Mutating a minibinder against an HRDC domain-containing protein

Starting design: SIDDMSVEELAAEAYRLMRQAAEEDGDLEELAGEAVAELIEALKNFFTPEDLKEIIEYHRSQQ

Its target, an HRDC domain-containing protein from Flavobacteriia: MQVSVFSIRLDAAFLEYDQQQLNAFLNSVTFKKSSTQFVEGEEAHWSVIVHYESEEQQKPERLERKSYEDLNSKDKQVYGYLNQWRNEKSEALKLKKYMICHNSELIDLAMYKPSNLDELQQIKGFGKQKADRFGEDILAILNAV

Computed backbone of the complex, before any changes:
Amino acid sequence: MQVSVFSIRLDAAFLEYDQQQLNAFLNSVTFKKSSTQFVEGEEAHWSVIVHYESEEQQKPERLERKSYEDLNSKDKQVYGYLNQWRNEKSEALKLKKYMICHNSELIDLAMYKPSNLDELQQIKGFGKQKADRFGEDILAILNAV
Amino acid sequence: SIDDMSVEELAAEAYRLMRQAAEEDGDLEELAGEAVAELIEALKNFFTPEDLKEIIEYHRSQQ
Repeated sequence: MQVSVFSIRLDAAFLEYDQQQLNAFLNSVTFKKSSTQFVEGEEAHWSVIVHYESEEQQKPERLERKSYEDLNSKDKQVYGYLNQWRNEKSEALKLKKYMICHNSELIDLAMYKPSNLDELQQIKGFGKQKADRFGEDILAILNAV
Repeated sequence: SIDDMSVEELAAEAYRLMRQAAEEDGDLEELAGEAVAELIEALKNFFTPEDLKEIIEYHRSQQ
């Protein structure tokens, strides 16, 4: 049983942000109970005490999913399969891995999981030519997960 | 103009832009030990001029 304290400021400049931080935390732990107290003053806010159990210090999912560390467990697995494919292509074609796909493009693929060539081309960095060259391989990997 | 570039110029520019993006991604290990001439030749052998133009246009749009 662990405890964390959050402040939810009522000022419109912070309210949505503070709520999102609490929600991200709640999604990262096993919630048990909470206690909430309104705190008056110049910066009026809700003080929230959350009782929870951690799944081995699981980090909350970030609002910006721009890096590998921001991917959830399933998306990290998909990224791993795509990265293995990129390594194989890099060796076969004698090209650097970034000449096949940038790391950011693999992250986008792992998150979006396009199901066809038209959806694949919606991803930043994937035009018609790149989709024609690699799209069948990428879609085969995504369909197998 | 990209339409006036030779295949050699397209490959060299695509290489430069792709490498720059990889540096920005922090992919320093893959940048080590690059043989520039061999990599440009590999790009010319694998990619068509249309592929190289698409790569250049994409990366320029990110600047």

The design lays three helices against the target. Tyr15, Met18, Arg19 and Ala22 of helix 1, with Leu39, Leu43 and Phe46 of helix 2, cover a largely nonpolar patch around the target's Leu95, Tyr98 and Met99. On helix 3, Asp51 pairs with the target's Arg133, and Glu54 hydrogen-bonds to the target's backbone from Lys128 to Lys130. Every mutation is in the binder, and residues numbered above 63 always belong to the target.

All structures and outcomes here are computed rather than measured, with changes in binding judged by a prediction model's score for each interface. The starting design serves as the current lead until a mutant improves on it.

1. Problem: What follows from changing Glu50 to Gln in helix 3? Solution: The mutant is inferior by the score. Glu50 only grazes the target's Gln129, and Gln50 holds no lasting contact. The binder's Phe46 also loses its backbone hydrogen bond to Arg133, so removing the negative charge may unsettle this basic region.

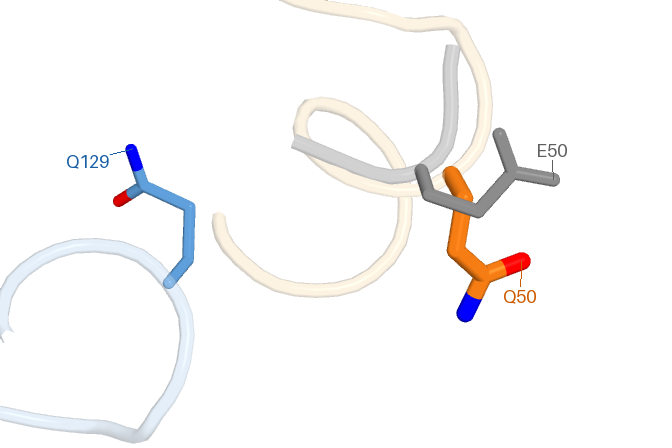
Glu50 to Gln near Gln129, with the old side chain gray, the new one orange and the target's residues blue. Here and below, any dashes link polar atoms that lie close in one sampled model; the discussion ignores those that don't recur across predictions.

2. Problem: Does Gln62 to Glu, at the end of helix 3, make a difference? Solution: The score is about level, and the current lead stays. Gln62 packs against and hydrogen-bonds to the target's Lys124, whereas Glu62 hardly reaches it. That terminal contact appears dispensable.

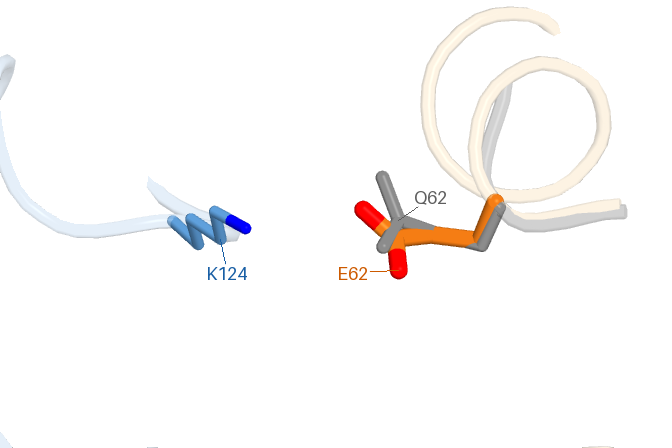
Gln62 to Glu beside the target's Lys124.

3. Problem: How does Asp25 to Asn in helix 1 fare alongside Leu43 to Trp in helix 2? Solution: This pair is far inferior by the score, and the model cannot place it reliably. Asp25 merely brushes the target's His102 and Ser104, while Leu43 rests on Leu95 and Met99. Tryptophan may crowd that patch, but the lost charge could also matter.

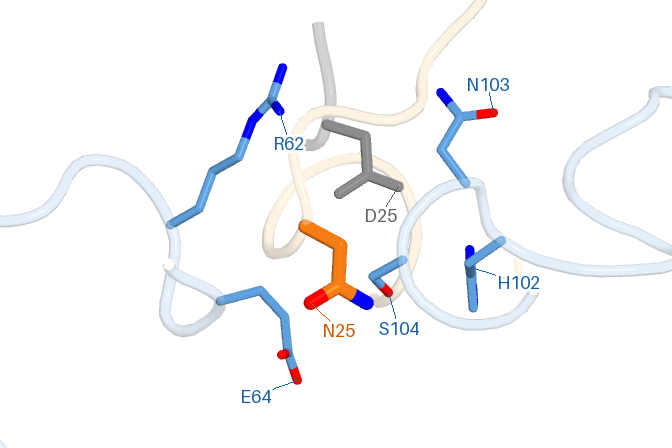
Asp25 to Asn near the target's His102, Asn103 and Ser104.

4. Problem: What about Arg19 to Pro, within helix 1? Solution: By the score it is far inferior, with no dependable binding arrangement. Arg19 lies against the target's Tyr98. Proline lacks a backbone amide hydrogen, so it probably distorts the helix as well as removing that long side chain.

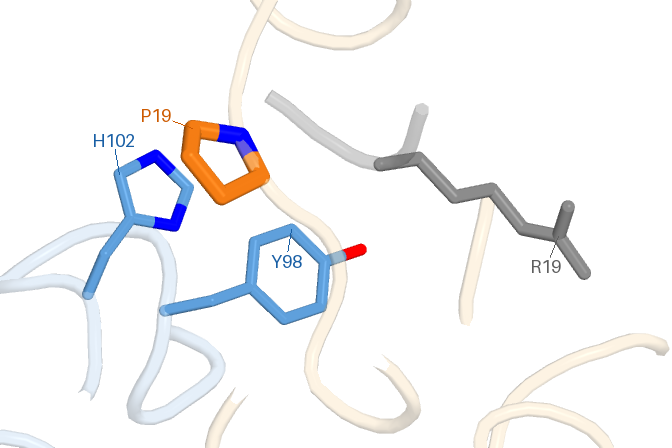
Arg19 to Pro with the target's Tyr98 and His102.

5. Problem: Where does Glu34 to Ile in a loop, plus Asp51 to His and Tyr58 to Lys in helix 3, leave us? Solution: The result is far inferior, and its placement is uncertain. In the current lead, Glu34 skims the target's Lys96, Asp51 pairs with Arg133, and Tyr58 covers Lys124 and Gly125. Removing acids and adding lysine plausibly suits this basic surface poorly, though no mutation is isolated.

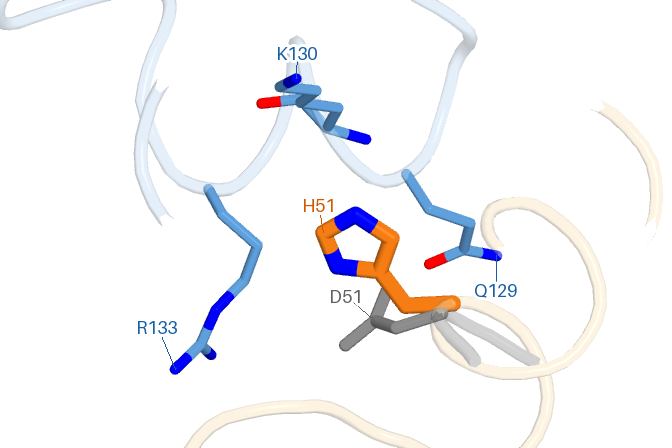
Asp51 to His near the target's Gln129, Lys130 and Arg133.

6. Problem: What happens with Leu39 to Trp in helix 2 and Glu54 to Asn in helix 3? Solution: The score rates this mutant inferior. Trp39 extends leucine's contacts with the target's Lys96 and Met99 to include Lys94 and Leu95. However, the shorter, neutral Asn54 loses glutamate's hydrogen bonds to the target's backbone, which may outweigh the added packing.

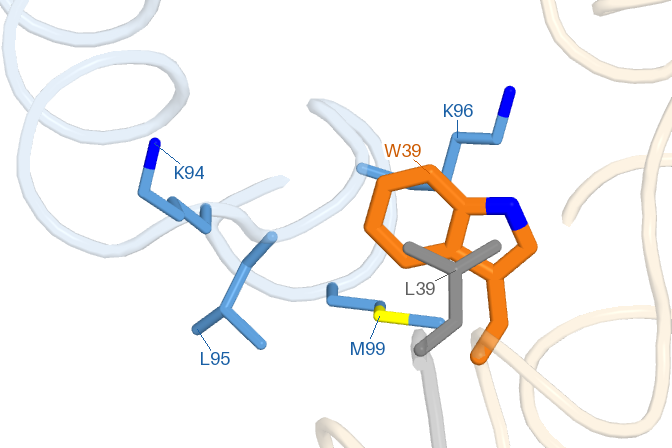
Leu39 to Trp against the target's Lys94, Leu95, Lys96 and Met99.

7. Problem: How do Glu50 to Ser and Asp51 to Glu, neighbours in helix 3, compare? Solution: Together they are inferior by the score. Glu51 keeps the salt bridge to the target's Arg133 and adds packing on Gln129, which Ser50 no longer touches. Farther along, the binder's Tyr58 loses Lys124 and His59 loses His102, suggesting that the helix sits less snugly.

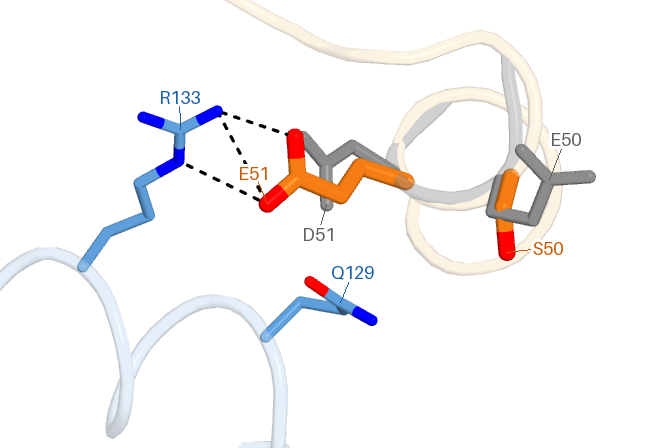
Glu50 to Ser and Asp51 to Glu by the target's Gln129 and Arg133.

8. Problem: What does Ala22 to Ile do in helix 1? Solution: It proves far inferior by the score, leaving no trustworthy model of the complex. Ala22 presses its methyl group against the target's Tyr98. A larger, branched side chain probably cannot fit there.

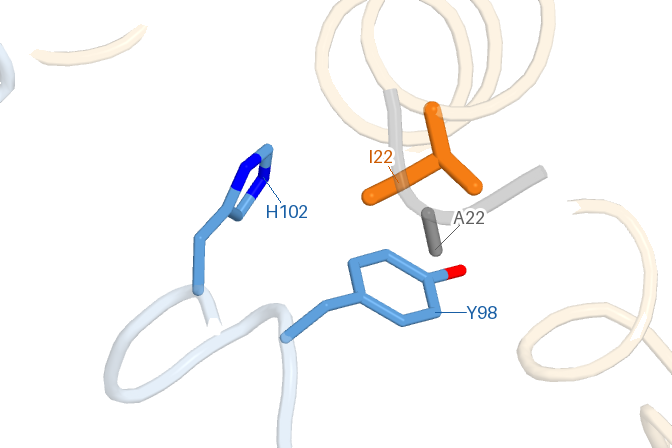
Ala22 to Ile beside the target's Tyr98 and His102.

9. Problem: And Ala22 to Thr, Phe46 to Gly and Tyr58 to Leu, one in each helix? Solution: This mutant is also far inferior and cannot be positioned with confidence. Glycine removes the ring that lies among the target's Leu93, Leu95, Arg133 and Phe134. Threonine puts a branch beside Tyr98, and leucine replaces the ring over Lys124 and Gly125. Any of these could contribute.

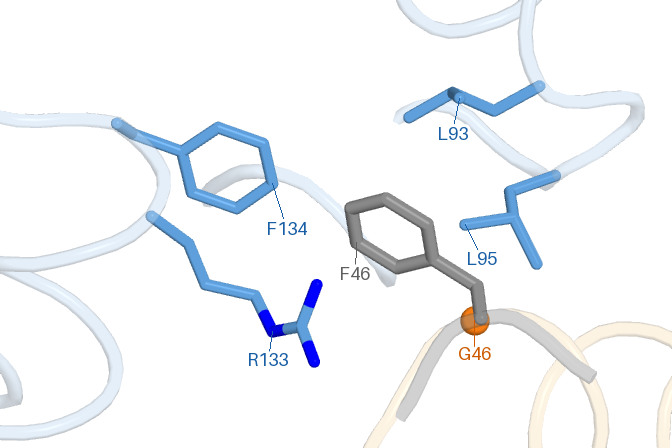
Phe46 to Gly among the target's Leu93, Leu95, Arg133 and Phe134.

10. Problem: What is the effect of Glu30 to Ala, in the loop after helix 1? Solution: On the score, the mutant is inferior. The backbone hydrogen bond between Glu30 and the target's Lys96 disappears, and Ala30 makes no stable contact. Alanine has the same backbone groups, so the effect is presumably indirect, through the loop's shape.

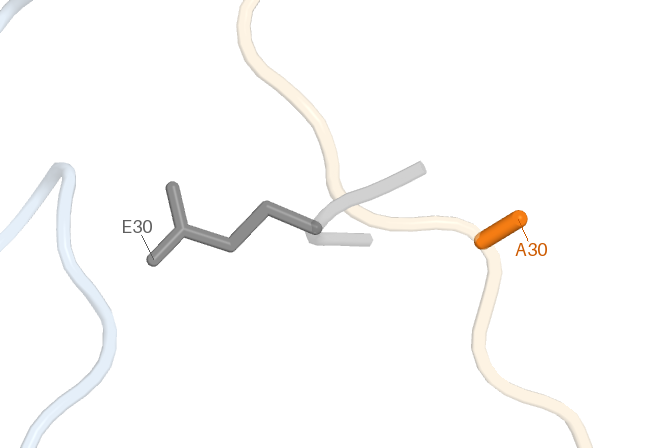
Glu30 to Ala, with no target residue close enough to draw.

11. Problem: How does Asp25 to Glu in helix 1 turn out? Solution: It is far superior by the score and becomes the current lead. Where aspartate barely meets the target, glutamate forms a salt bridge with Arg65, packs against His102 and hydrogen-bonds to Ser104. The extra methylene seems to bring the same charge within reach of these partners.

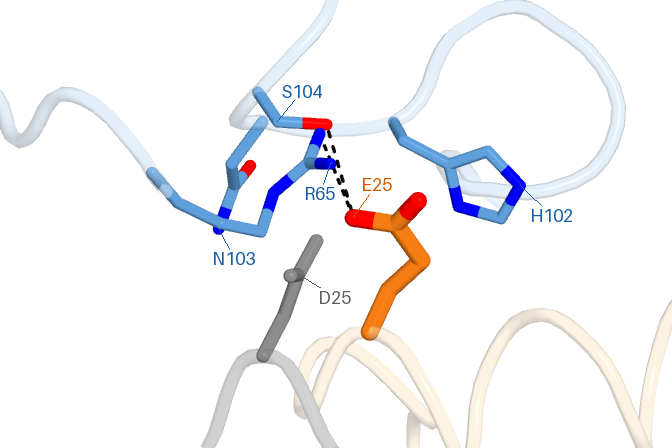
Asp25 to Glu with the target's Arg65, His102, Asn103 and Ser104.

12. Problem: With Glu25 in place, what comes of Glu29 to Asp in the adjoining loop? Solution: The score ranks it far inferior. In the current lead, Glu29 lies along the target's Lys96, Lys97 and Tyr98 and hydrogen-bonds to the Lys97 backbone. Asp29 keeps none of this, perhaps falling short in this arrangement, and new contacts between the binder's Asp27 and Asn103 do not compensate.

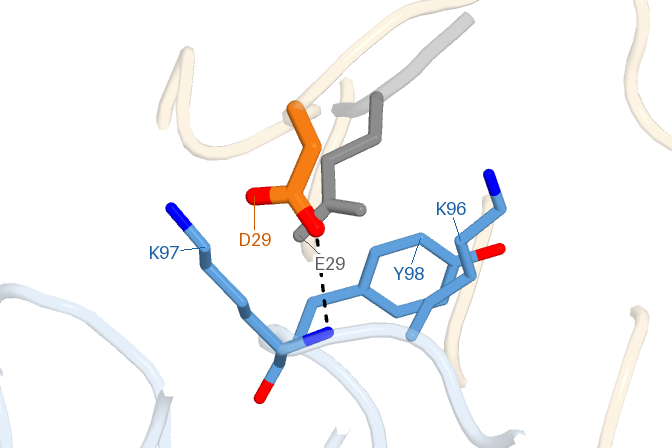
Glu29 to Asp near the target's Lys96, Lys97 and Tyr98.

13. Problem: What if the loop takes Glu29 to Met and Glu34 to Arg, while helix 2 takes Ala42 to Tyr? Solution: The combination is far inferior, with no credible placement. It removes both acids beside the target's Lys96, including Glu34, which forms a salt bridge with it in the current lead. Arginine may repel that lysine, and tyrosine may crowd Lys94 where alanine fits, but their effects cannot be separated.

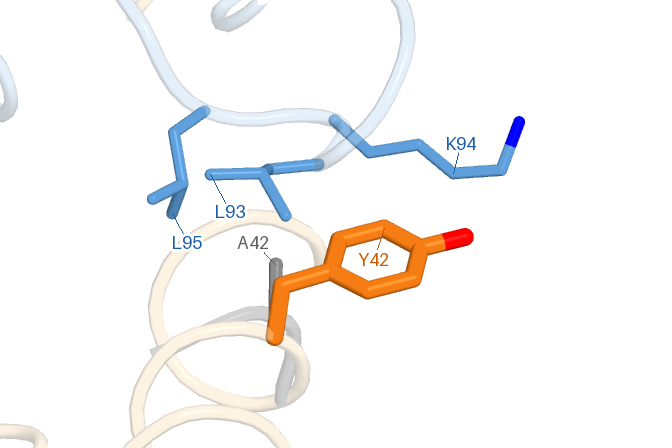
Ala42 to Tyr beside the target's Leu93, Lys94 and Leu95.

14. Problem: How does Glu23 to Leu in helix 1 combine with Glu29 to Asp and Glu30 to Ala in the loop? Solution: The mutant is superior by the score, and all three mutations carry forward. The binder shifts on the target: Asp29 forms a salt bridge with Lys96, Ala30 meets Tyr98, Phe47 reaches Leu95 and His59 hydrogen-bonds to His102. Position 23 has no persistent contact before or after. Each loop mutation was inferior alone, so their value apparently depends on the accompanying changes.

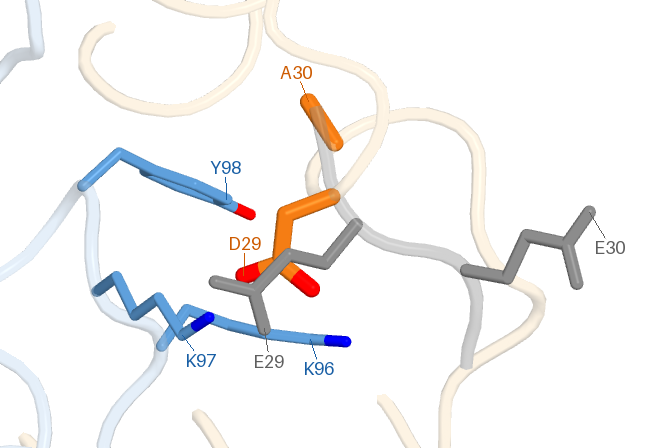
Glu29 to Asp and Glu30 to Ala by the target's Lys96, Lys97 and Tyr98.

15. Problem: What results from Val7 to Leu in helix 1 with Leu43 to Met in helix 2? Solution: Superior by the score, this mutant takes over as the current lead. Met43 retains leucine's contacts with the target's Leu95 and Met99, while the binder's Ala42 gains Lys94 and Glu25 loses its packing on His102. Position 7 stays off the interface. Flexible methionine may fit better, or leucine may steady helix 1, but the contacts do not settle which.

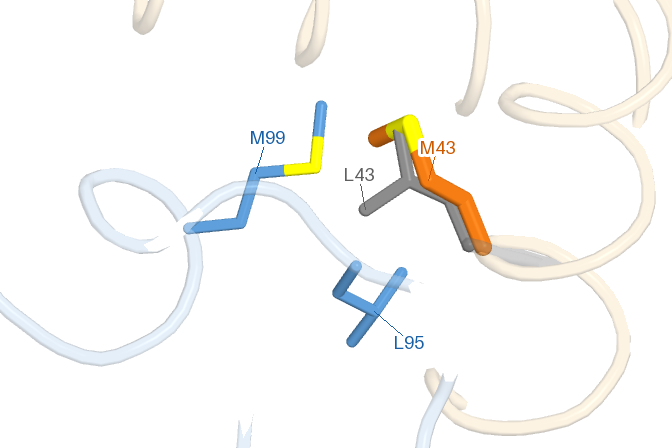
Leu43 to Met against the target's Leu95 and Met99.

16. Problem: What do the loop mutations Leu28 to Gln and Phe47 to Leu bring? Solution: The score is essentially unchanged, so neither is kept. Position 28 has no regular target contact either way. Leu47 rests on the target's Arg133 instead of Leu95, and the binder's Phe46 also leaves Leu95, an exchange that appears roughly even.

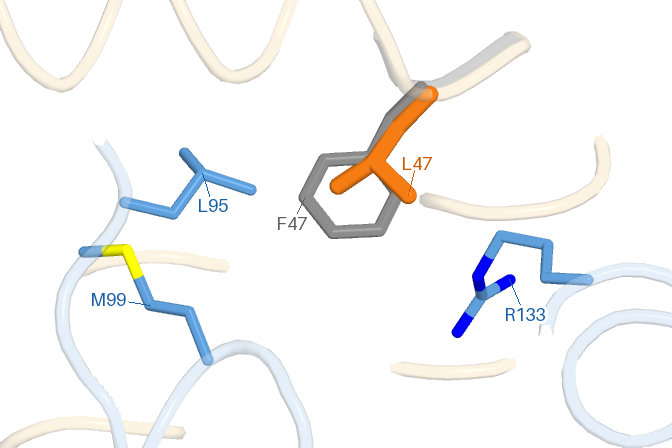
Phe47 to Leu near the target's Leu95, Met99 and Arg133.

The best design overall is mutant 15: SIDDMSLEELAAEAYRLMRQAALEEGDLDALAGEAVAELIEAMKNFFTPEDLKEIIEYHRSQQ

It carries Val7 to Leu, Glu23 to Leu, Asp25 to Glu, Glu29 to Asp, Glu30 to Ala and Leu43 to Met. By the score it is far superior to the start, and its interface is confidently predicted.

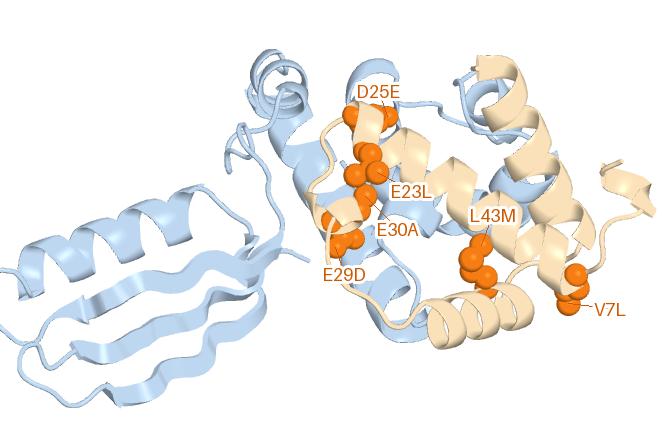
The final complex, with the target pale blue, the binder pale orange and side chains that differ from the start as orange spheres.

What does this target want from a binder? The predictions favor a close-fitting nonpolar centre: Tyr15, Met18, Leu39 and Met43 over the target's Leu95, Tyr98 and Met99 patch, a small Ala22 against Tyr98, and an aromatic Phe46 by Leu93 and Phe134.

Around that centre, they favor acids of suitable length. Glutamate at binder position 25, the clearest single gain, reaches the target's Ser104. Asp29 and Glu34 pair with Lys96, Asp51 pairs with Arg133, and Glu54 meets the backbone from Lys128 to Lys130. Asp29 and Ala30 are favored only as a set with Leu23.

The predictions argue against proline at position 19, branching at 22 and neutralizing Glu50. Less certainly, since those mutations come in groups, they also disfavor large rings at 42 or 43, losing Phe46 or Tyr58, and adding positive charge opposite the target's lysines.